# Fitting a helical minibinder to a STAS domain

The target is a STAS domain-containing protein from Geovibrionaceae bacteria, and the sequence shown may be just one domain of it.

Target sequence: MDIRAVDGRTIEITGNIKSLDDYDEIKNVSQSLVAKGADHITFNVLDSLSMVSSVIGYLIKLINVDNITIQVNVWDDRLYNLLDQLNLIELFNVHRK

Starting binder sequence: MSIEDKIVEILKELLEKEEFVIAFYLDYLLMEYFENINRELREKIEKRVDKLVEEFVEERKKN

Modelled complex:
Amino acid sequence: MDIRAVDGRTIEITGNIKSLDDYDEIKNVSQSLVAKGADHITFNVLDSLSMVSSVIGYLIKLINVDNITIQVNVWDDRLYNLLDQLNLIELFNVHRK
Amino acid sequence: MSIEDKIVEILKELLEKEEFVIAFYLDYLLMEYFENINRELREKIEKRVDKLVEEFVEERKKN
Repeated sequence: MDIRAVDGRTIEITGNIKSLDDYDEIKNVSQSLVAKGADHITFNVLDSLSMVSSVIGYLIKLINVDNITIQVNVWDDRLYNLLDQLNLIELFNVHRK
Repeated sequence: MSIEDKIVEILKELLEKEEFVIAFYLDYLLMEYFENINRELREKIEKRVDKLVEEFVEERKKN
């Protein structure tokens, strides 16, 4: 998995989100934007077919604890279907791309 | 019943009740807690939780 902040509000993720190391990277990049004053983060998830439970939980923490609005753009239908089955489409503001 | 087994059982019950927000936030808190306490247990629990979620989603597709 590769991750980068493309601007002060947008994170691009390529490859599969599959490990606790991937979770740590997503947390570290996201926390850097929050520390710089971001009140919104858009996640562009280009390749991942899934999302590990720790990342799902971190996104919930961003929303409910840090009061960050998010949007999760998903390119792979398998990831969209996972989030839909978990009733997270509305909470994560998931957009199919 | 081990602590690991109790954690997985609680998360399974939360998923079955469709309490997804609580379930995943609890998993997040446990992953953060065990990072500095017991990394081996952290990985074992997350592996089981990810498998549990995968099985839960697959079962819902068949219904």

The site is mostly helical, spanning target residues L20 to K27, V52 to V65 and L82 to L91. The 63-residue binder meets it with its second and third helices. All structures and binding effects here are computed predictions, not measurements. Each mutant is built from, and compared with, the best design so far, called the incumbent.

## The hydrophobic centre and its rim

Do the binder changes F to L at position 24 and Y to M at position 25 weaken or strengthen its grip?

Prediction: They weaken it greatly. On helix 2, binder L24 keeps target S53 and I56 but trades L86 for I60, while binder M25 loses the tyrosine's contact with target V65. The smaller side chains probably cover this hydrophobic surface less fully.

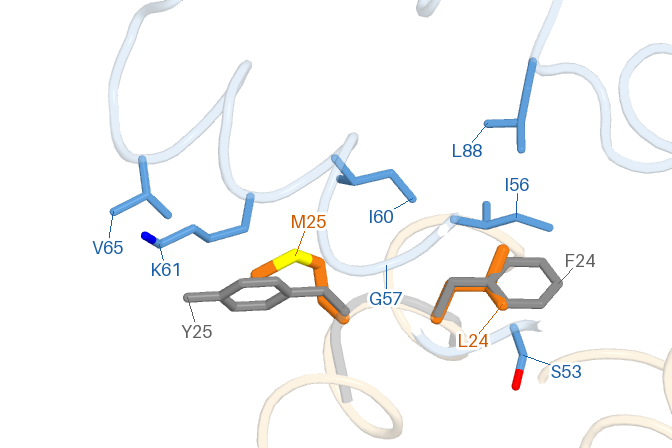
F to L at 24 and Y to M at 25 near target I56, I60 and V65, with old side chains gray, new ones orange and target residues blue. Each close-up shows one of several predicted models, with close polar atoms joined by dashes; the discussion ignores those that don't recur across predictions.

With D to E at position 5 and R to Q at position 42, would the binder hold more strongly?

Prediction: Yes, it would, and this mutant becomes the incumbent. Binder position 5, on helix 1, makes no lasting contact either way. On helix 3, binder Q42 still rests on target L20 but gives up arginine's salt bridge to target D24. Binder R39 now pairs with target D21 and D24, so a neutral neighbour may leave it room, though neither change is tested alone.

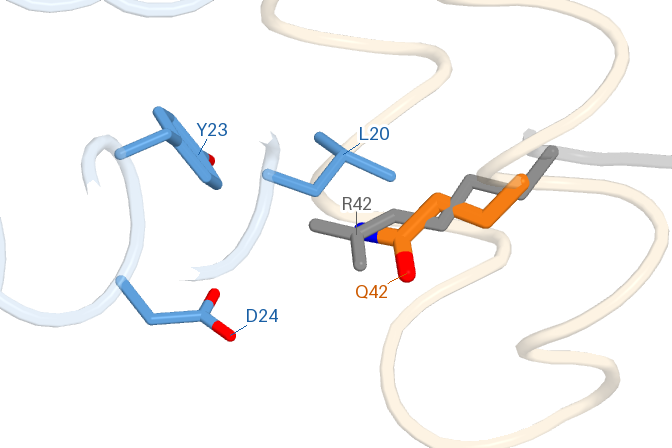
R to Q at 42 beside target L20, Y23 and D24.

Would Q to N at position 42 and K to Q at position 61 of the binder disrupt binding?

Prediction: Yes, binding suffers. The shorter binder N42 only grazes target L20, and binder D27 and E46 lose hydrogen bonds to the backbone of target S54. Binder position 61 stays at the fringe, near target Q85. Lost reach at 42 may contribute.

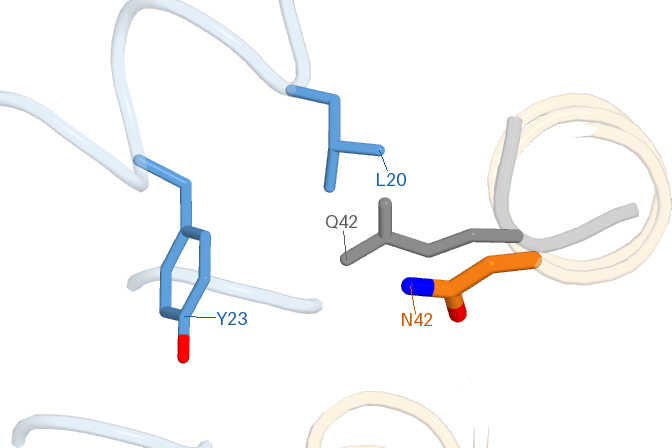
Q to N at 42 beside target L20 and Y23.

Could Y to D at position 28 and F to Y at position 56 boost the binder's affinity?

Prediction: No, affinity likely drops sharply, and the mutant has no reliable bound structure. In the incumbent, binder Y28 lies across target Y23, G57, Y58 and K61, and binder F56 touches target L86. A short, charged aspartate seems a poor substitute for that broad ring, although the added hydroxyl at 56 may also matter.

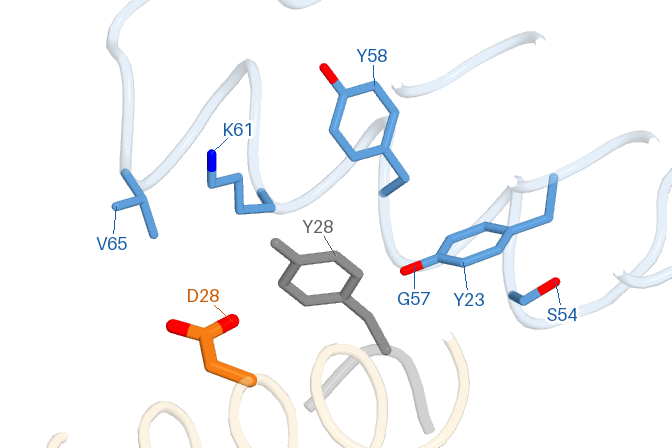
Y to D at 28, overlaid on the incumbent's pose, near target Y23, G57, Y58 and K61.

## Around target L20, S53 and S54

Do M to K at position 31 and E to Q at position 35 loosen or tighten the binder's hold?

Prediction: They loosen it considerably. Binder K31 swaps methionine's packing against target L20 and Y23 for hydrogen bonds to target S53 and S54. Binder Q35 hydrogen-bonds to target D24 and K27, removing a like-charge pairing with the first but a salt bridge with the second. The new bonds may not repay the cost of taking a lysine out of water.

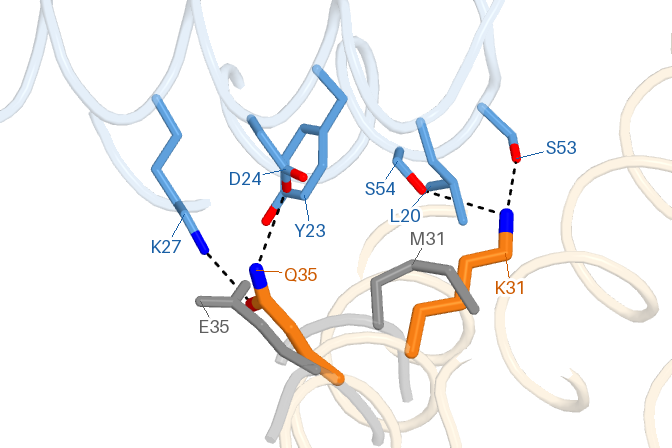
M to K at 31 and E to Q at 35 among target L20, Y23, D24, K27, S53 and S54.

If the binder carried E to R at position 18 and D to N at position 27, would binding get stronger?

Prediction: No, it would stay about the same, so the incumbent remains. Binder position 18, in a loop, skims target N87 either way. Binder N27 only brushes target S53 and S54, where aspartate makes hydrogen bonds, suggesting those bonds bring little net benefit.

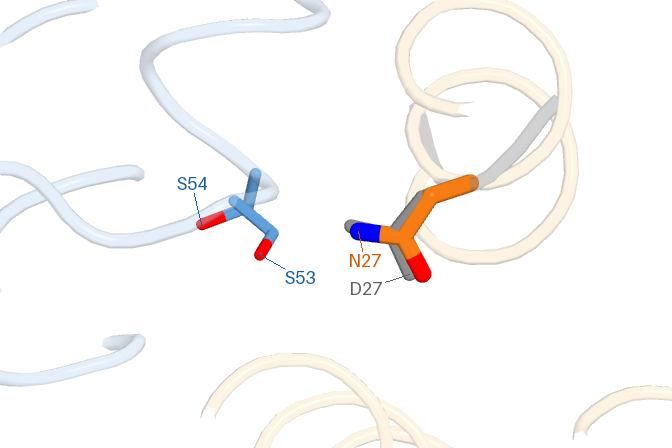
D to N at 27 beside target S53 and S54.

Would Q to V at position 42 and K to E at position 61 of the binder impair binding?

Prediction: Yes, binding weakens. Binder V42 still meets target L20, and binder E61 gains a hydrogen bond to target N81. However, binder D27 and E46 again lose their bonds to the target S54 backbone. Valine, branched close to the main chain, may suit this helical position poorly.

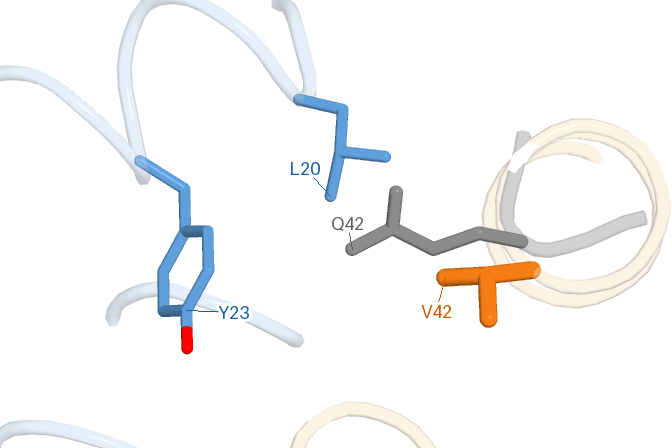
V replacing Q at 42 beside target L20 and Y23.

Could R to K at position 39 and Q to Y at position 42 raise the binder's affinity?

Prediction: No, they likely lower it. Binder Y42 keeps contact with target L20, but binder K39 loses arginine's packing there and its salt bridges to target D21 and D24. Arginine's broad charged tip plausibly spans these acids better than lysine can.

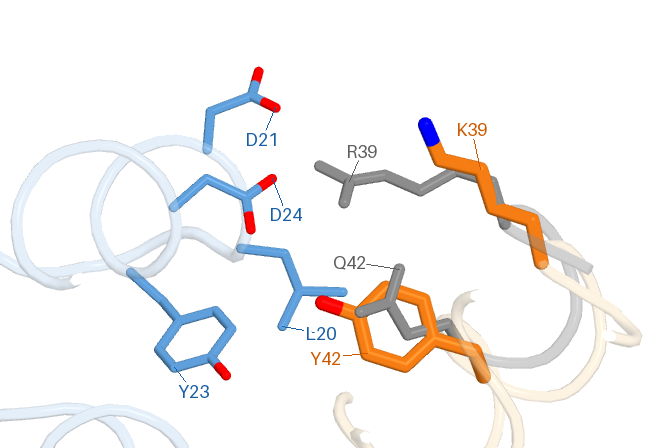
R to K at 39 and Q to Y at 42 near target L20, D21 and D24.

Do E to R at position 19 and D to H at position 27 weaken or strengthen the binder's grip?

Prediction: They strengthen it, and this mutant takes over as incumbent. Binder position 19, in a loop, has no persistent contact before or after. Binder H27 lies against target S53 and S54 instead of hydrogen-bonding to them. A ring may cover these small residues without the cost of burying an acid, though the charge reversal at 19 could also help.

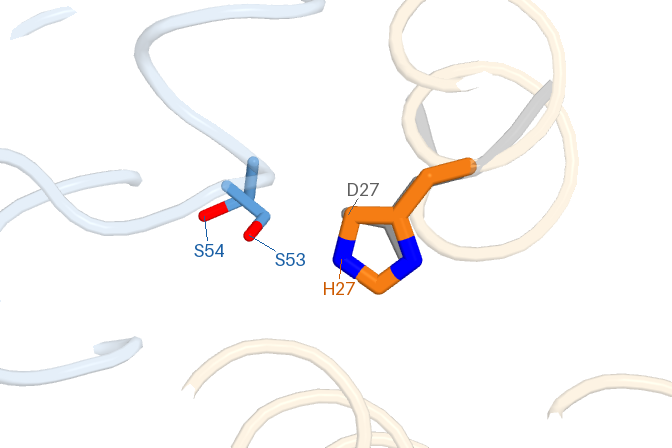
D to H at 27 beside target S53 and S54.

With H to D at position 27 and Q to K at position 42, would the binder attach more firmly?

Prediction: No, it would be much weaker. Binder D27 regains its hydrogen bonds to target S53 and S54, and binder K42 stays on target L20. Binder E35 loses its salt bridge to target K27, and binder E46 its bond to the target S53 backbone. Losing the ring and placing a positive charge near binder R39 may both cost something.

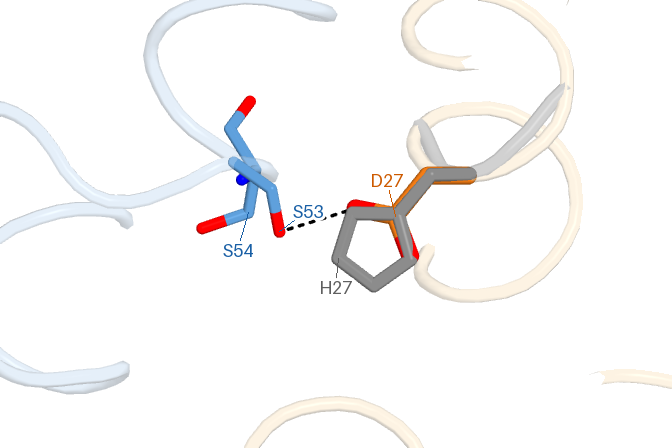
H to D at 27 beside target S53 and S54.

## The acids of helix 3 and the nearby aromatics

Would the binder changes E to D at position 43 and E to D at position 46 disrupt binding?

Prediction: Yes, binding declines. Binder D43 stays on target L20 and escapes a like-charge pairing with target D21. Binder D46 keeps a hydrogen bond to the target S54 side chain but loses those to the S53 and S54 backbone. Aspartate is probably too short to reach them.

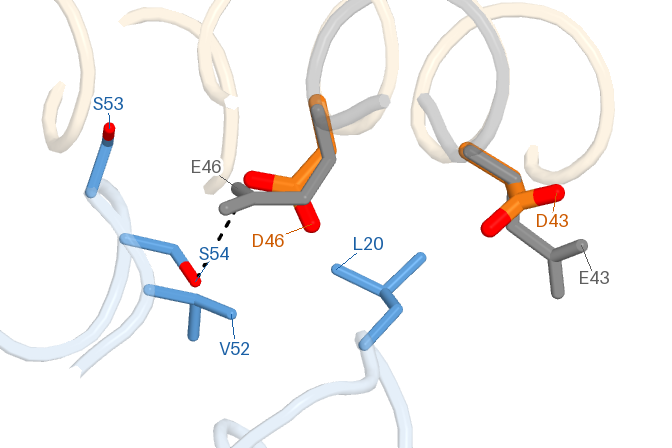
E to D at both 43 and 46 near target L20, S53 and S54.

Could D to N at position 50 and V to I at position 53 improve the binder's affinity?

Prediction: No, it likely falls steeply. Binder N50 keeps the backbone hydrogen bond to target S53 but loses the side-chain one. Binder I53 contacts target S53, whereas valine rests on target L86. The neutral amide may be a weaker partner for the serine, and the larger isoleucine may crowd it.

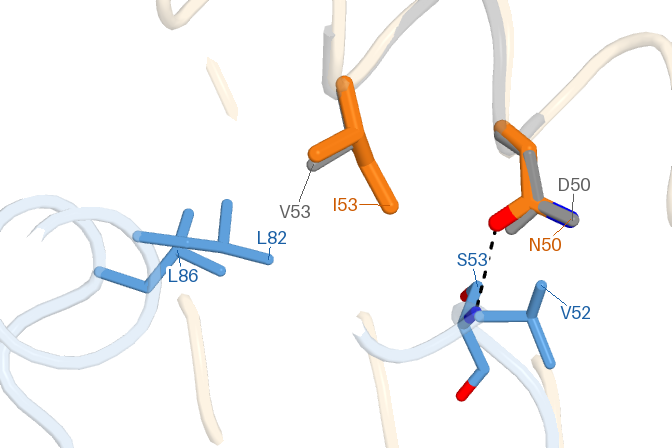
D to N at 50 and V to I at 53 near target V52, S53 and L86.

Do F to Y at position 24 and F to V at position 56 slacken or tighten the binder's grip?

Prediction: They slacken it. Binder Y24 keeps phenylalanine's contacts and adds target I60, but binder V56 no longer reaches target L86. Uncovering that leucine, or putting a hydroxyl in hydrophobic surroundings, could explain the loss.

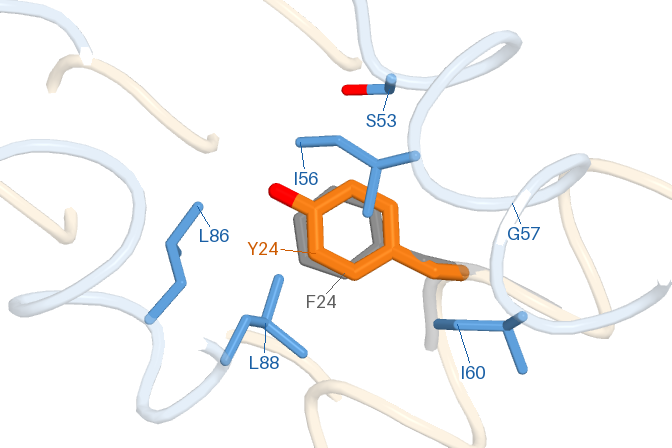
F to Y at 24 among target S53, I56, I60 and L86.

If the binder carried Y to K at position 28 and D to N at position 50, would binding get stronger?

Prediction: No, it would weaken dramatically. Binder K28 keeps target G57 and K61 but loses Y23 and Y58, and brings a positive charge beside that target lysine. Binder N50 retains aspartate's contacts this time. The missing ring is a plausible cause, but both mutants with N50 fare badly, so the lost negative charge may matter too.

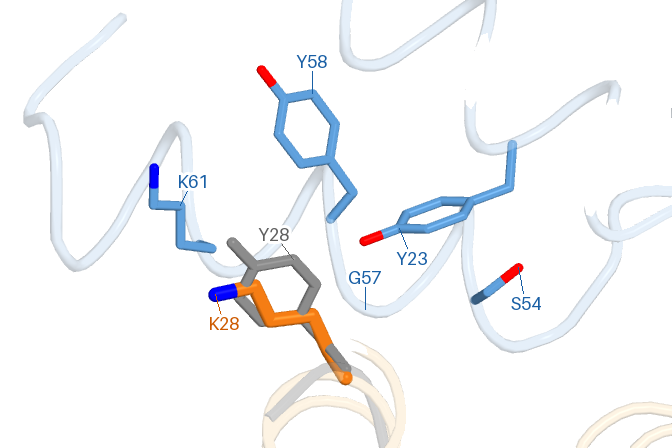
Y to K at 28 near target Y23, G57, Y58 and K61.

Would Y to I at position 28 and E to Q at position 46 of the binder disturb binding?

Prediction: Yes, binding is reduced. Binder I28 retains target Y23, G57 and Y58 but loses K61. Binder Q46 keeps a side-chain hydrogen bond to target S54 and loses the backbone bonds to S53 and S54. Since Q46 matches glutamate in length, charge as well as reach probably counts here.

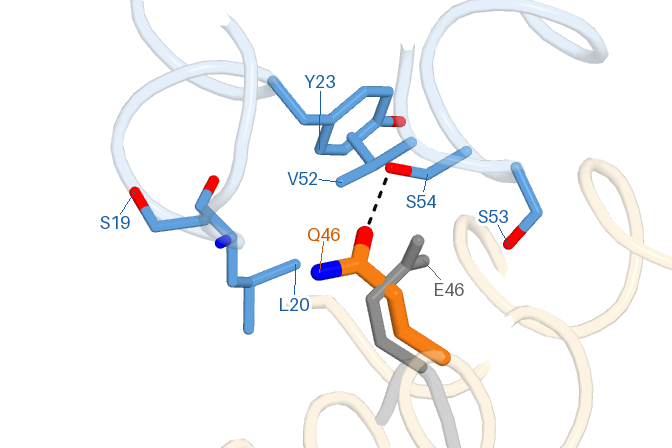
E to Q at 46 near target L20, V52, S53 and S54.

Could Q to F at position 42 and E to M at position 43 boost the binder's affinity?

Prediction: No, they likely cut it severely. Both new binder residues touch target L20, as the old ones do, and the like-charge pairing with target D21 disappears. Binder R39 stops packing against target L20 and hydrogen-bonds to its backbone instead. These contacts do not explain so large a loss.

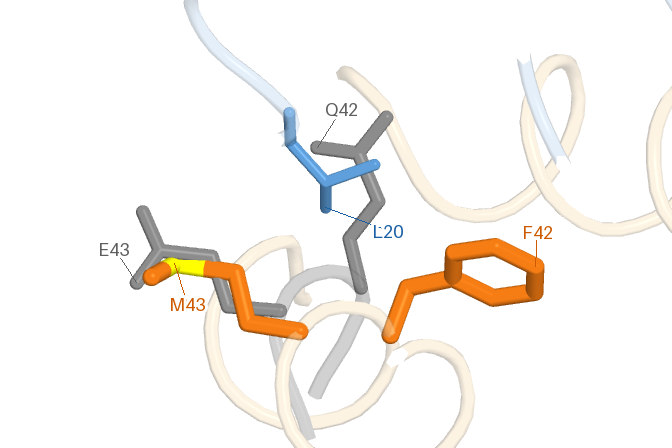
Q to F at 42 and E to M at 43 beside target L20.

## The whole interface

The best design carries D to E at position 5, E to R at position 19, D to H at position 27 and R to Q at position 42. Its predicted binding is far better than the starting binder's, and its interface is modelled with confidence.

Final binder sequence: MSIEEKIVEILKELLEKERFVIAFYLHYLLMEYFENINRELQEKIEKRVDKLVEEFVEERKKN

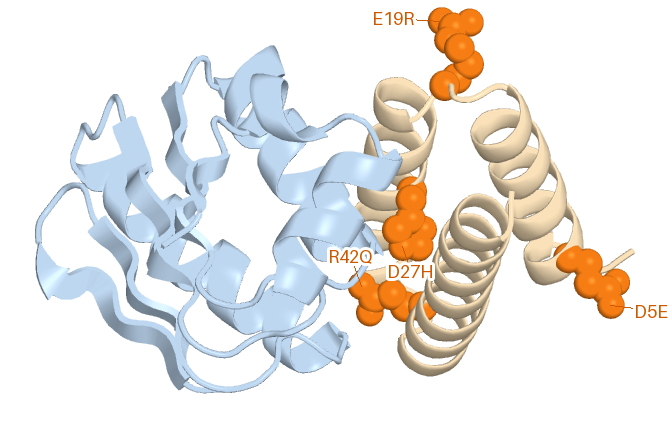
The final complex, with the target pale blue, the binder pale orange and side chains that differ from the start as orange spheres.

Because the changes come in pairs, preferences at single positions are inferences. At the centre, the predictions favor large aromatics: binder F24 on target I56 and L86, binder Y25 on target I60 and V65, binder Y28 over target G57 and Y58, and binder F56, alongside V53, on target L86.

Around target S53 and S54, they favor histidine at binder position 27, a long acid at 46 and aspartate at 50, with those acids bonding to the target backbone. Near target L20, they favor glutamine at binder position 42 and arginine at 39, which reaches target D21 and D24.

The predictions argue against shrinking the aromatics, putting a charge at binder position 28 or 31, shortening or neutralizing the acids facing the serines, and making positions 42 and 43 both hydrophobic. An extra hydrogen bond or one less like-charge pairing does not by itself ensure better predicted binding.